Researcher: The target is a LuxR C-terminal-related transcriptional regulator from Hyphomicrobiales, possibly a single domain: MRHLRQMLRLAASGTSSREIAVVLGIARSTVQDNLQRAAAVGLNWPLPGDLTDDALESKLFARNGIKQGTRRRV

The starting antibody Fv is: VH: EVQLVQSGAEVKKPGESLKISCKGSGYSFTGSLISWVRQMPGKGLEWMGFIFPGDSETNYAPSFQGQVTISADKSISTAYLQWSSLKASDTAMYYCARRKASFTGKRSVSWGQGTLVTVSS VL: DIQMTQSPSSLSASVGDRVTITCRASQSVFDSLAWYQQKPGKAPKLLIYAADTLQSGVPSRFSGSGSGTDFTLTISSLQPEDFATYYCQQNGPLTYTFGQGTKVEIK

How does it sit?

Modeller: All structures and binding outcomes here are computed, not measured. Numbering is sequential along each chain; binder residues carry HC (heavy chain) or LC (light chain), and unprefixed residues are the target's.

HC Phe103 nestles in a largely hydrophobic patch including Leu8, Leu35, Ala38 and Leu43. HC Leu33, HC Phe52 and LC Tyr96 gather around Ser13. HC Glu57 forms a salt bridge with Arg9, and LC Asp31 forms another with Arg18.

Researcher: How does the LC Asp31→Tyr/LC Asn91→Thr variant fare against this starting template?

Modeller: It is predicted to fare worse. LC Asp31 hydrogen-bonds to Ser16 besides pairing with Arg18, while LC Asn91 only grazes Gly14 and Thr15. Losing the charge may hurt, but the variant has no reliable pose, and either substitution could be responsible.

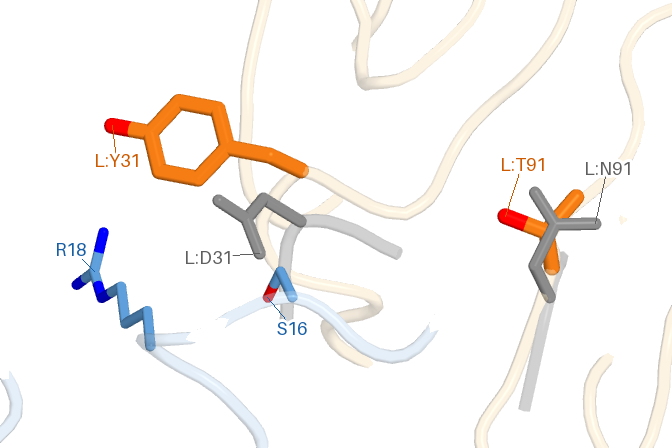
LC Asp31→Tyr/LC Asn91→Thr with Ser16 and Arg18, showing old side chains in gray, new ones in orange and target residues in blue. These views use one predicted model apiece and draw its polar contacts as dashes; the discussion ignores those that don't recur across predictions.

Researcher: If we make HC Glu57→Trp, do we lose affinity?

Modeller: Yes, predicted affinity falls sharply, and no dependable pose emerges. A bulky neutral ring cannot replace the salt bridge to Arg9, which probably explains the drop.

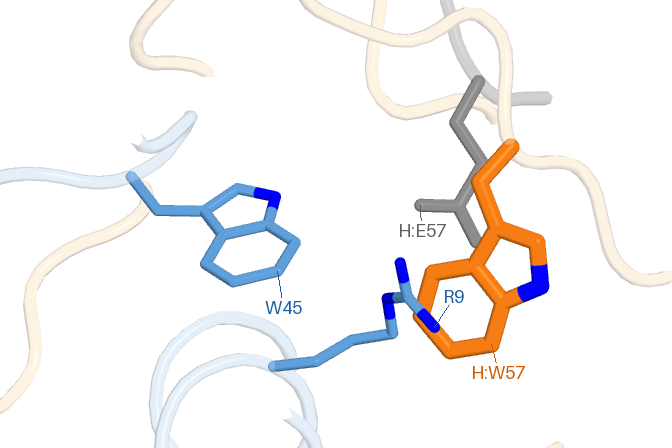
HC Glu57→Trp with the target's Arg9 and Trp45.

Researcher: Up, down, or flat: binding after HC Asp55→Leu/HC Thr104→Gln?

Modeller: Far down, by prediction. In the template, HC Asp55 rests against Pro46, and HC Thr104 against Leu35 and Gln36. The variant cannot be placed with confidence, so the cause stays open.

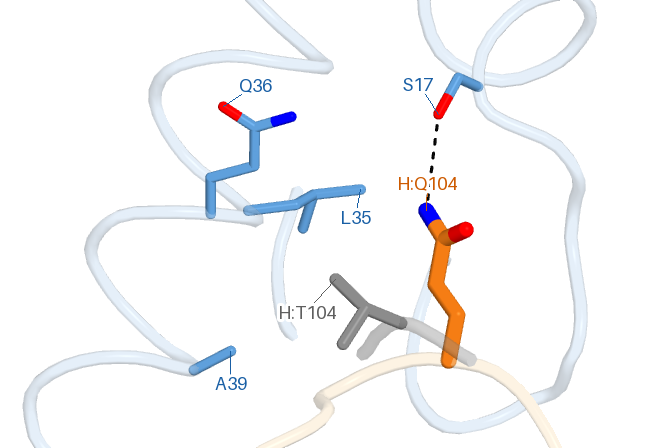
HC Thr104→Gln with the target's Ser17, Leu35, Gln36 and Ala39.

Researcher: Briefly, how does HC Leu33→Ile/LC Pro93→Ile fare?

Modeller: Much worse in the model, with no settled pose. HC Leu33 ordinarily touches Ser13, while LC Pro93 lies against Leu10 and hydrogen-bonds through its backbone to Arg9 and Ser13. Isoleucine branches close to the backbone and may fit poorly at either site.

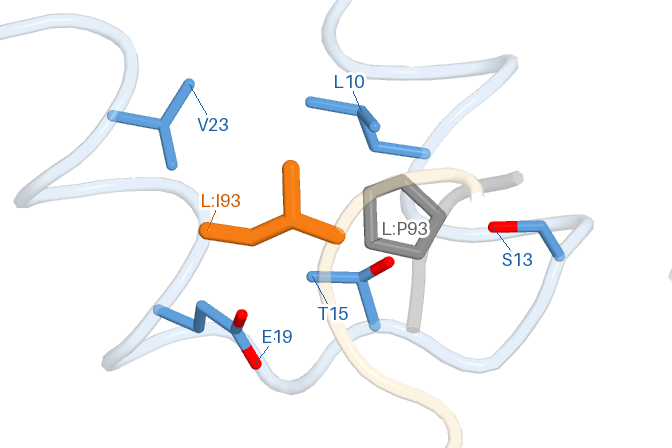
LC Pro93→Ile with the target's Leu10, Ser13, Thr15, Glu19 and Val23.

Researcher: Does HC Ser102→Asn/LC Ser32→Glu cost affinity?

Modeller: Yes, a large loss is predicted. HC Ser102 only brushes Ala11 and Ala12, but LC Ser32 hydrogen-bonds to Glu19 and the Ser16 backbone. A glutamate there could repel Glu19, though no trustworthy pose is available to support that.

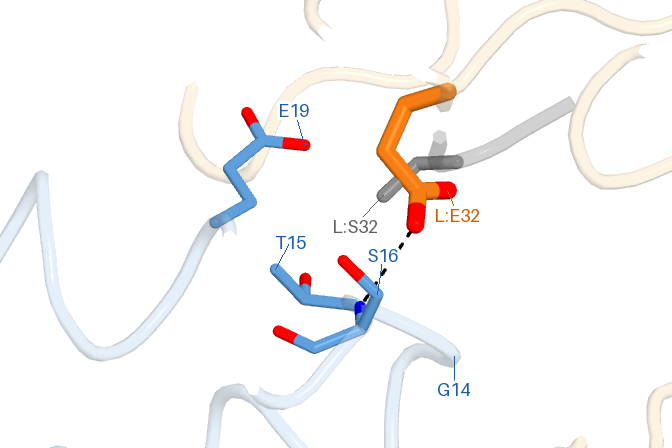
LC Ser32→Glu with the target's Gly14, Thr15, Ser16 and Glu19.

Researcher: Up, down, or flat after LC Phe30→Tyr/LC Pro93→Leu?

Modeller: Predicted binding is up, and this becomes the template. LC Tyr30 keeps the ring's contacts with Glu19 and Val22. LC Leu93 trades proline's contacts for a backbone hydrogen bond to Thr15 and packing against Glu19 and Val23. Elsewhere, HC Phe50 reaches Ser13 and HC Asn59 hydrogen-bonds to Arg9. Neither substitution can be credited alone.

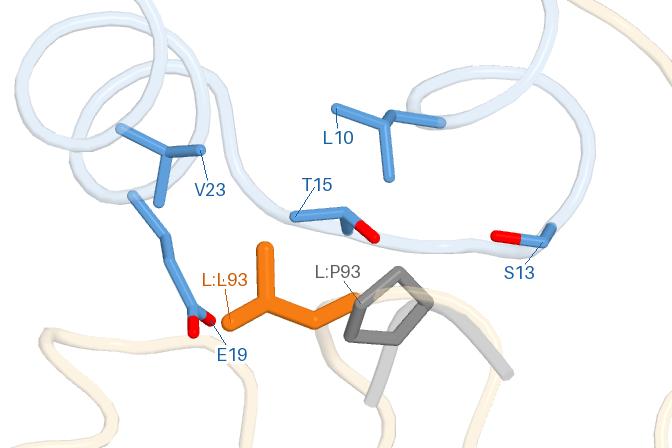
LC Pro93→Leu with the target's Leu10, Ser13, Thr15, Glu19 and Val23.

Researcher: How does LC Leu93→Tyr compare with that template?

Modeller: It is predicted to fare far worse, without a convincing pose. The space leucine occupies beside Glu19 and Val23 may be too tight for a long, rigid aromatic side chain.

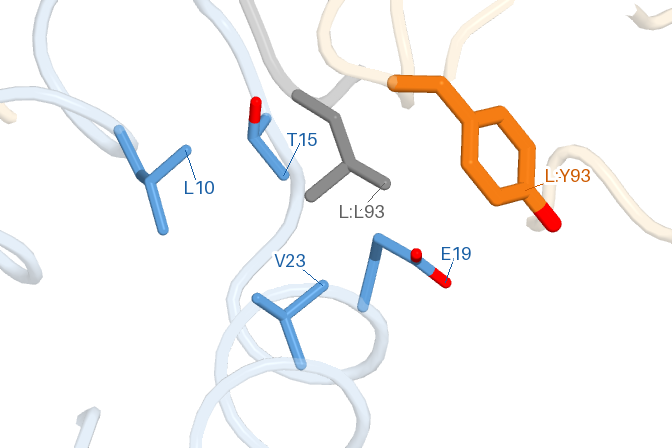
LC Leu93→Tyr with the target's Leu10, Thr15, Glu19 and Val23.

Researcher: If we make HC Arg99→Met, do we lose affinity?

Modeller: No, we gain predicted affinity, and methionine joins the template. Arginine merely skims Ala11 through Gly14, whereas methionine settles against Ser13. A flexible neutral side chain plausibly suits this uncharged stretch better. HC Lys100 also gains a hydrogen bond to Asn44 and HC Ala101 meets Ala12, although HC Asn59 loses its bond to Arg9 and HC Phe103 leaves Ala12 and Trp45.

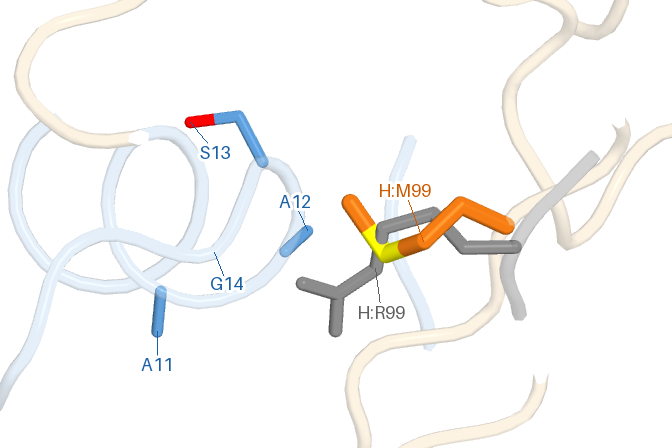
HC Arg99→Met with the target's Ala11, Ala12, Ser13 and Gly14.

Researcher: Is binding up, down, or flat with HC Gly31→Gln/HC Thr104→Leu?

Modeller: Up, as computed, and both are carried forward. HC Gly31 hardly reaches Trp45, and HC Thr104 by now only grazes Ala39. The glutamine lies against Asn44, and the leucine against Gln36 and Ala39. Longer side chains seem to close gaps, though their separate contributions are unknown.

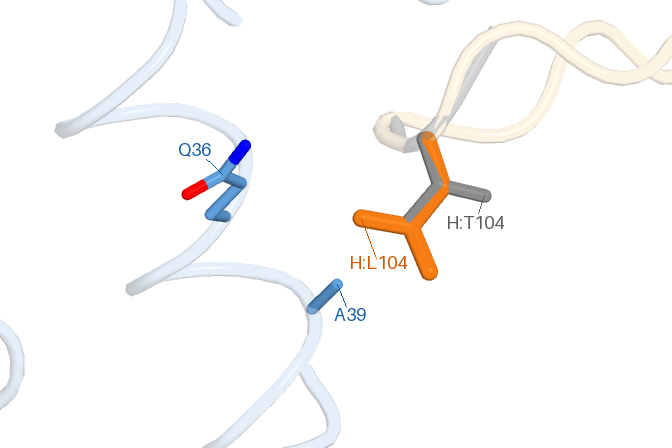
HC Thr104→Leu with the target's Gln36 and Ala39.

Researcher: How does HC Phe50→Arg/HC Leu104→Trp fare?

Modeller: Far worse by prediction, and its placement is uncertain. Arginine would bring charge to where phenylalanine meets Ser13, and tryptophan may overfill leucine's spot by Gln36 and Ala39. Either could be to blame.

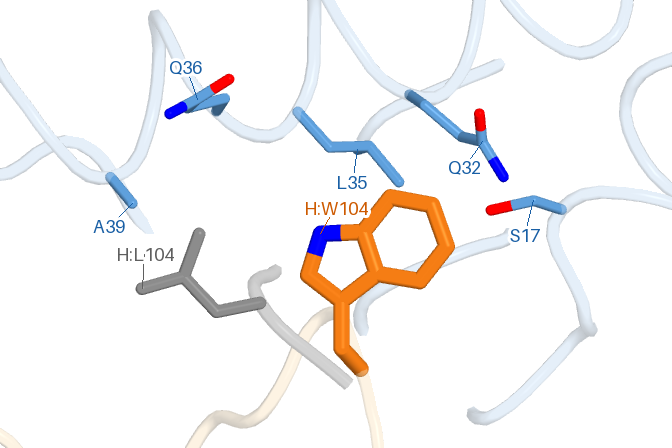
HC Leu104→Trp with the target's Ser17, Gln32, Leu35, Gln36 and Ala39.

Researcher: Do we lose affinity with LC Tyr30→Phe?

Modeller: No, predicted affinity is about the same. Both rings lie against Glu19 and Val22, so the hydroxyl appears dispensable. The template keeps tyrosine.

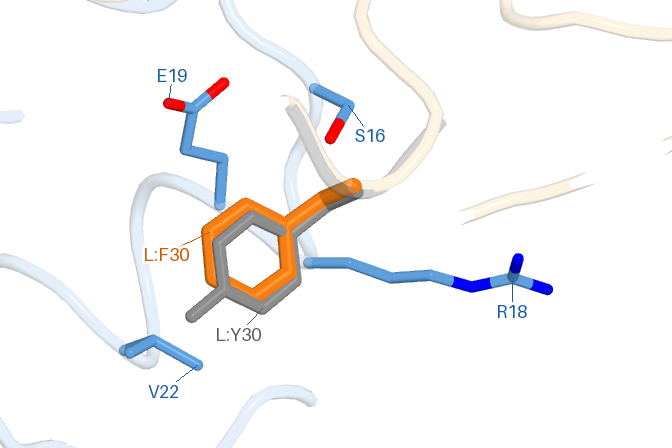
LC Tyr30→Phe with the target's Ser16, Arg18, Glu19 and Val22.

Researcher: Up, down, or flat: HC Thr30→Leu/LC Tyr96→Gln?

Modeller: Modelled binding is steeply down. HC Leu30 turns a glancing contact with Pro46 into packing, but LC Gln96 loses tyrosine's hydrogen bond to the Ser13 backbone and finds no stable partner. HC Phe50 also leaves Ser13. Loosening there probably outweighs the gains, which include a salt bridge from HC Asp55 to Arg9.

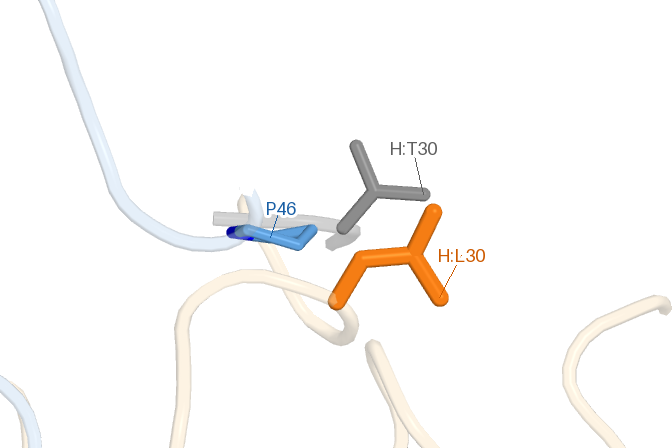
HC Thr30→Leu with the target's Pro46.

Researcher: How does HC Asn59→Glu fare?

Modeller: Worse, the prediction says. Asparagine scarcely touches Arg9, while glutamate forms a salt bridge with it. HC Phe52 shifts from Pro46 to Arg9, however, and LC Leu94 loses its contact with Arg9. With HC Glu57 already paired to that arginine, another acid may disturb more than it adds.

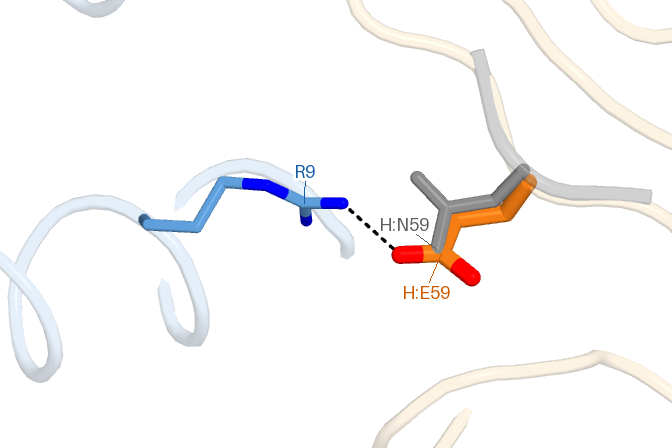
HC Asn59→Glu with the target's Arg9.

Researcher: If we make HC Leu33→Phe/HC Phe50→Leu, do we lose affinity?

Modeller: Yes, expected affinity drops a long way. HC Phe33 touches Ala12 as well as Ser13, but HC Leu50 no longer holds Ser13, and HC Phe52 loses both Ala12 and Ser13. The ring's position within this cluster seems to matter.

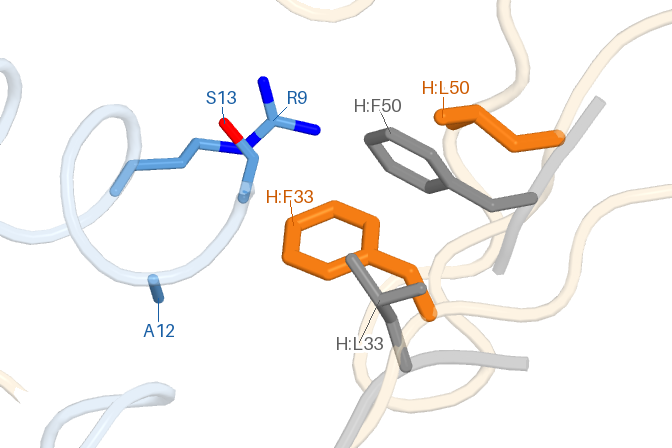
HC Leu33→Phe/HC Phe50→Leu with the target's Arg9, Ala12 and Ser13.

Researcher: Up, down, or flat after LC Leu93→Pro?

Modeller: Flat in the prediction, so leucine stays. Proline gives up Thr15, Glu19 and Val23 but recovers Leu10 and its backbone hydrogen bonds to Arg9 and Ser13, apparently an even trade. Since reverting either LC Tyr30 or LC Leu93 changes little in this template, their earlier joint gain remains unexplained.

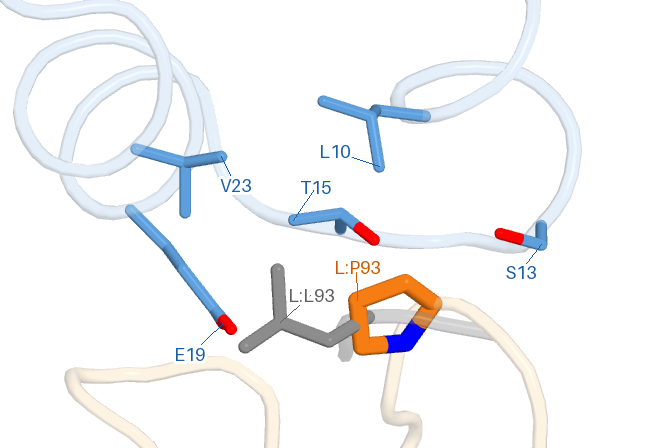
LC Leu93→Pro with the target's Leu10, Ser13, Thr15, Glu19 and Val23.

Researcher: How does LC Leu93→Val fare?

Modeller: It is predicted to fare worse. Valine touches Leu10 and Glu19 but loses Val23 and the backbone hydrogen bond to Thr15. It seems to offer neither leucine's reach nor proline's backbone geometry.

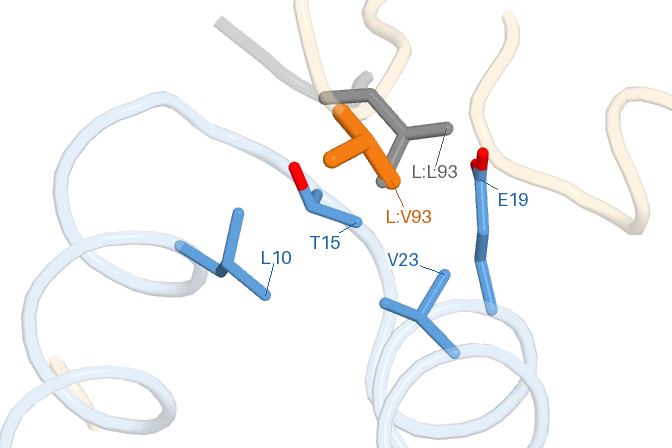
LC Leu93→Val with the target's Leu10, Thr15, Glu19 and Val23.

Researcher: Does HC Phe50→His/LC Gly92→Leu cost affinity?

Modeller: Yes, computed affinity falls heavily. The more polar histidine loses phenylalanine's contact with Ser13. LC Leu92 presses on Glu19, which glycine only brushes, while LC Leu93 loses touch with it. Either disruption could account for the fall.

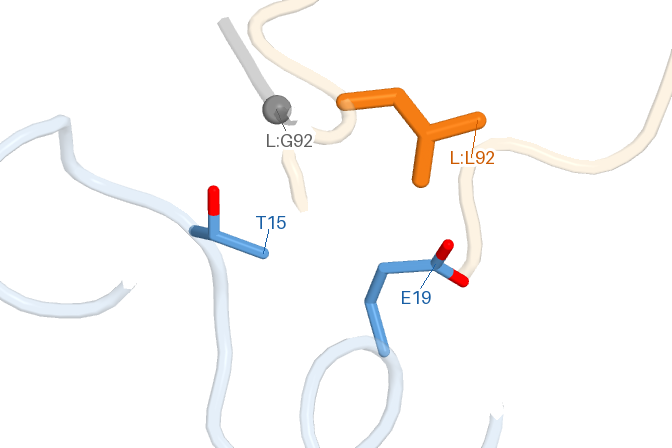
LC Gly92→Leu with the target's Thr15 and Glu19.

Researcher: Which design is best overall?

Modeller: The template carrying HC Gly31→Gln/HC Arg99→Met/HC Thr104→Leu and LC Phe30→Tyr/LC Pro93→Leu. It has a confidently modelled interface and is predicted to bind far better than the start. Its sequence is: VH: EVQLVQSGAEVKKPGESLKISCKGSGYSFTQSLISWVRQMPGKGLEWMGFIFPGDSETNYAPSFQGQVTISADKSISTAYLQWSSLKASDTAMYYCARMKASFLGKRSVSWGQGTLVTVSS VL: DIQMTQSPSSLSASVGDRVTITCRASQSVYDSLAWYQQKPGKAPKLLIYAADTLQSGVPSRFSGSGSGTDFTLTISSLQPEDFATYYCQQNGLLTYTFGQGTKVEIK

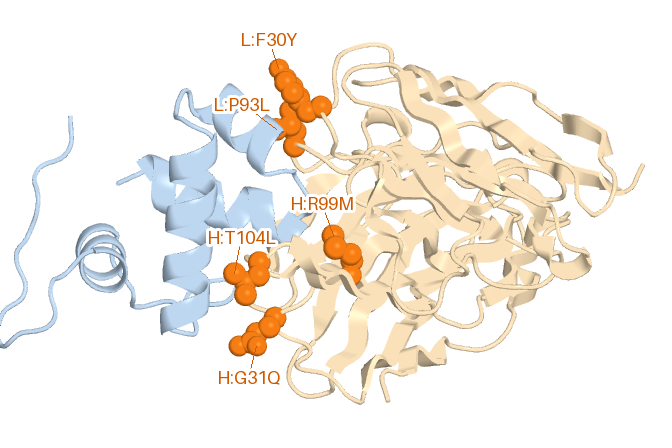
The final complex, with the target pale blue, the binder pale orange and side chains that differ from the start as orange spheres.

Researcher: What does this target want from a binder?

Modeller: The predictions favor snug, uncharged packing around Ala12 and Ser13 from HC Leu33, HC Phe50, HC Phe52 and HC Met99, with LC Tyr96 hydrogen-bonding to the Ser13 backbone. HC Phe103, which no variant tests, fills the hydrophobic patch, and HC Gln31 and HC Leu104 are favored as a pair at its edges.

On the polar side, they favor acids at HC 57 and LC 31 facing Arg9 and Arg18, and a small hydrogen-bonding residue at LC 32. LC 30 accepts phenylalanine or tyrosine, and LC 93 leucine or proline.

They disfavor tryptophan at HC 57, an extra acid at HC 59, and tyrosine or valine at LC 93. More tentatively, since the evidence comes from paired substitutions, they also argue against replacing HC Phe50 or LC Tyr96, or placing an acid beside Glu19.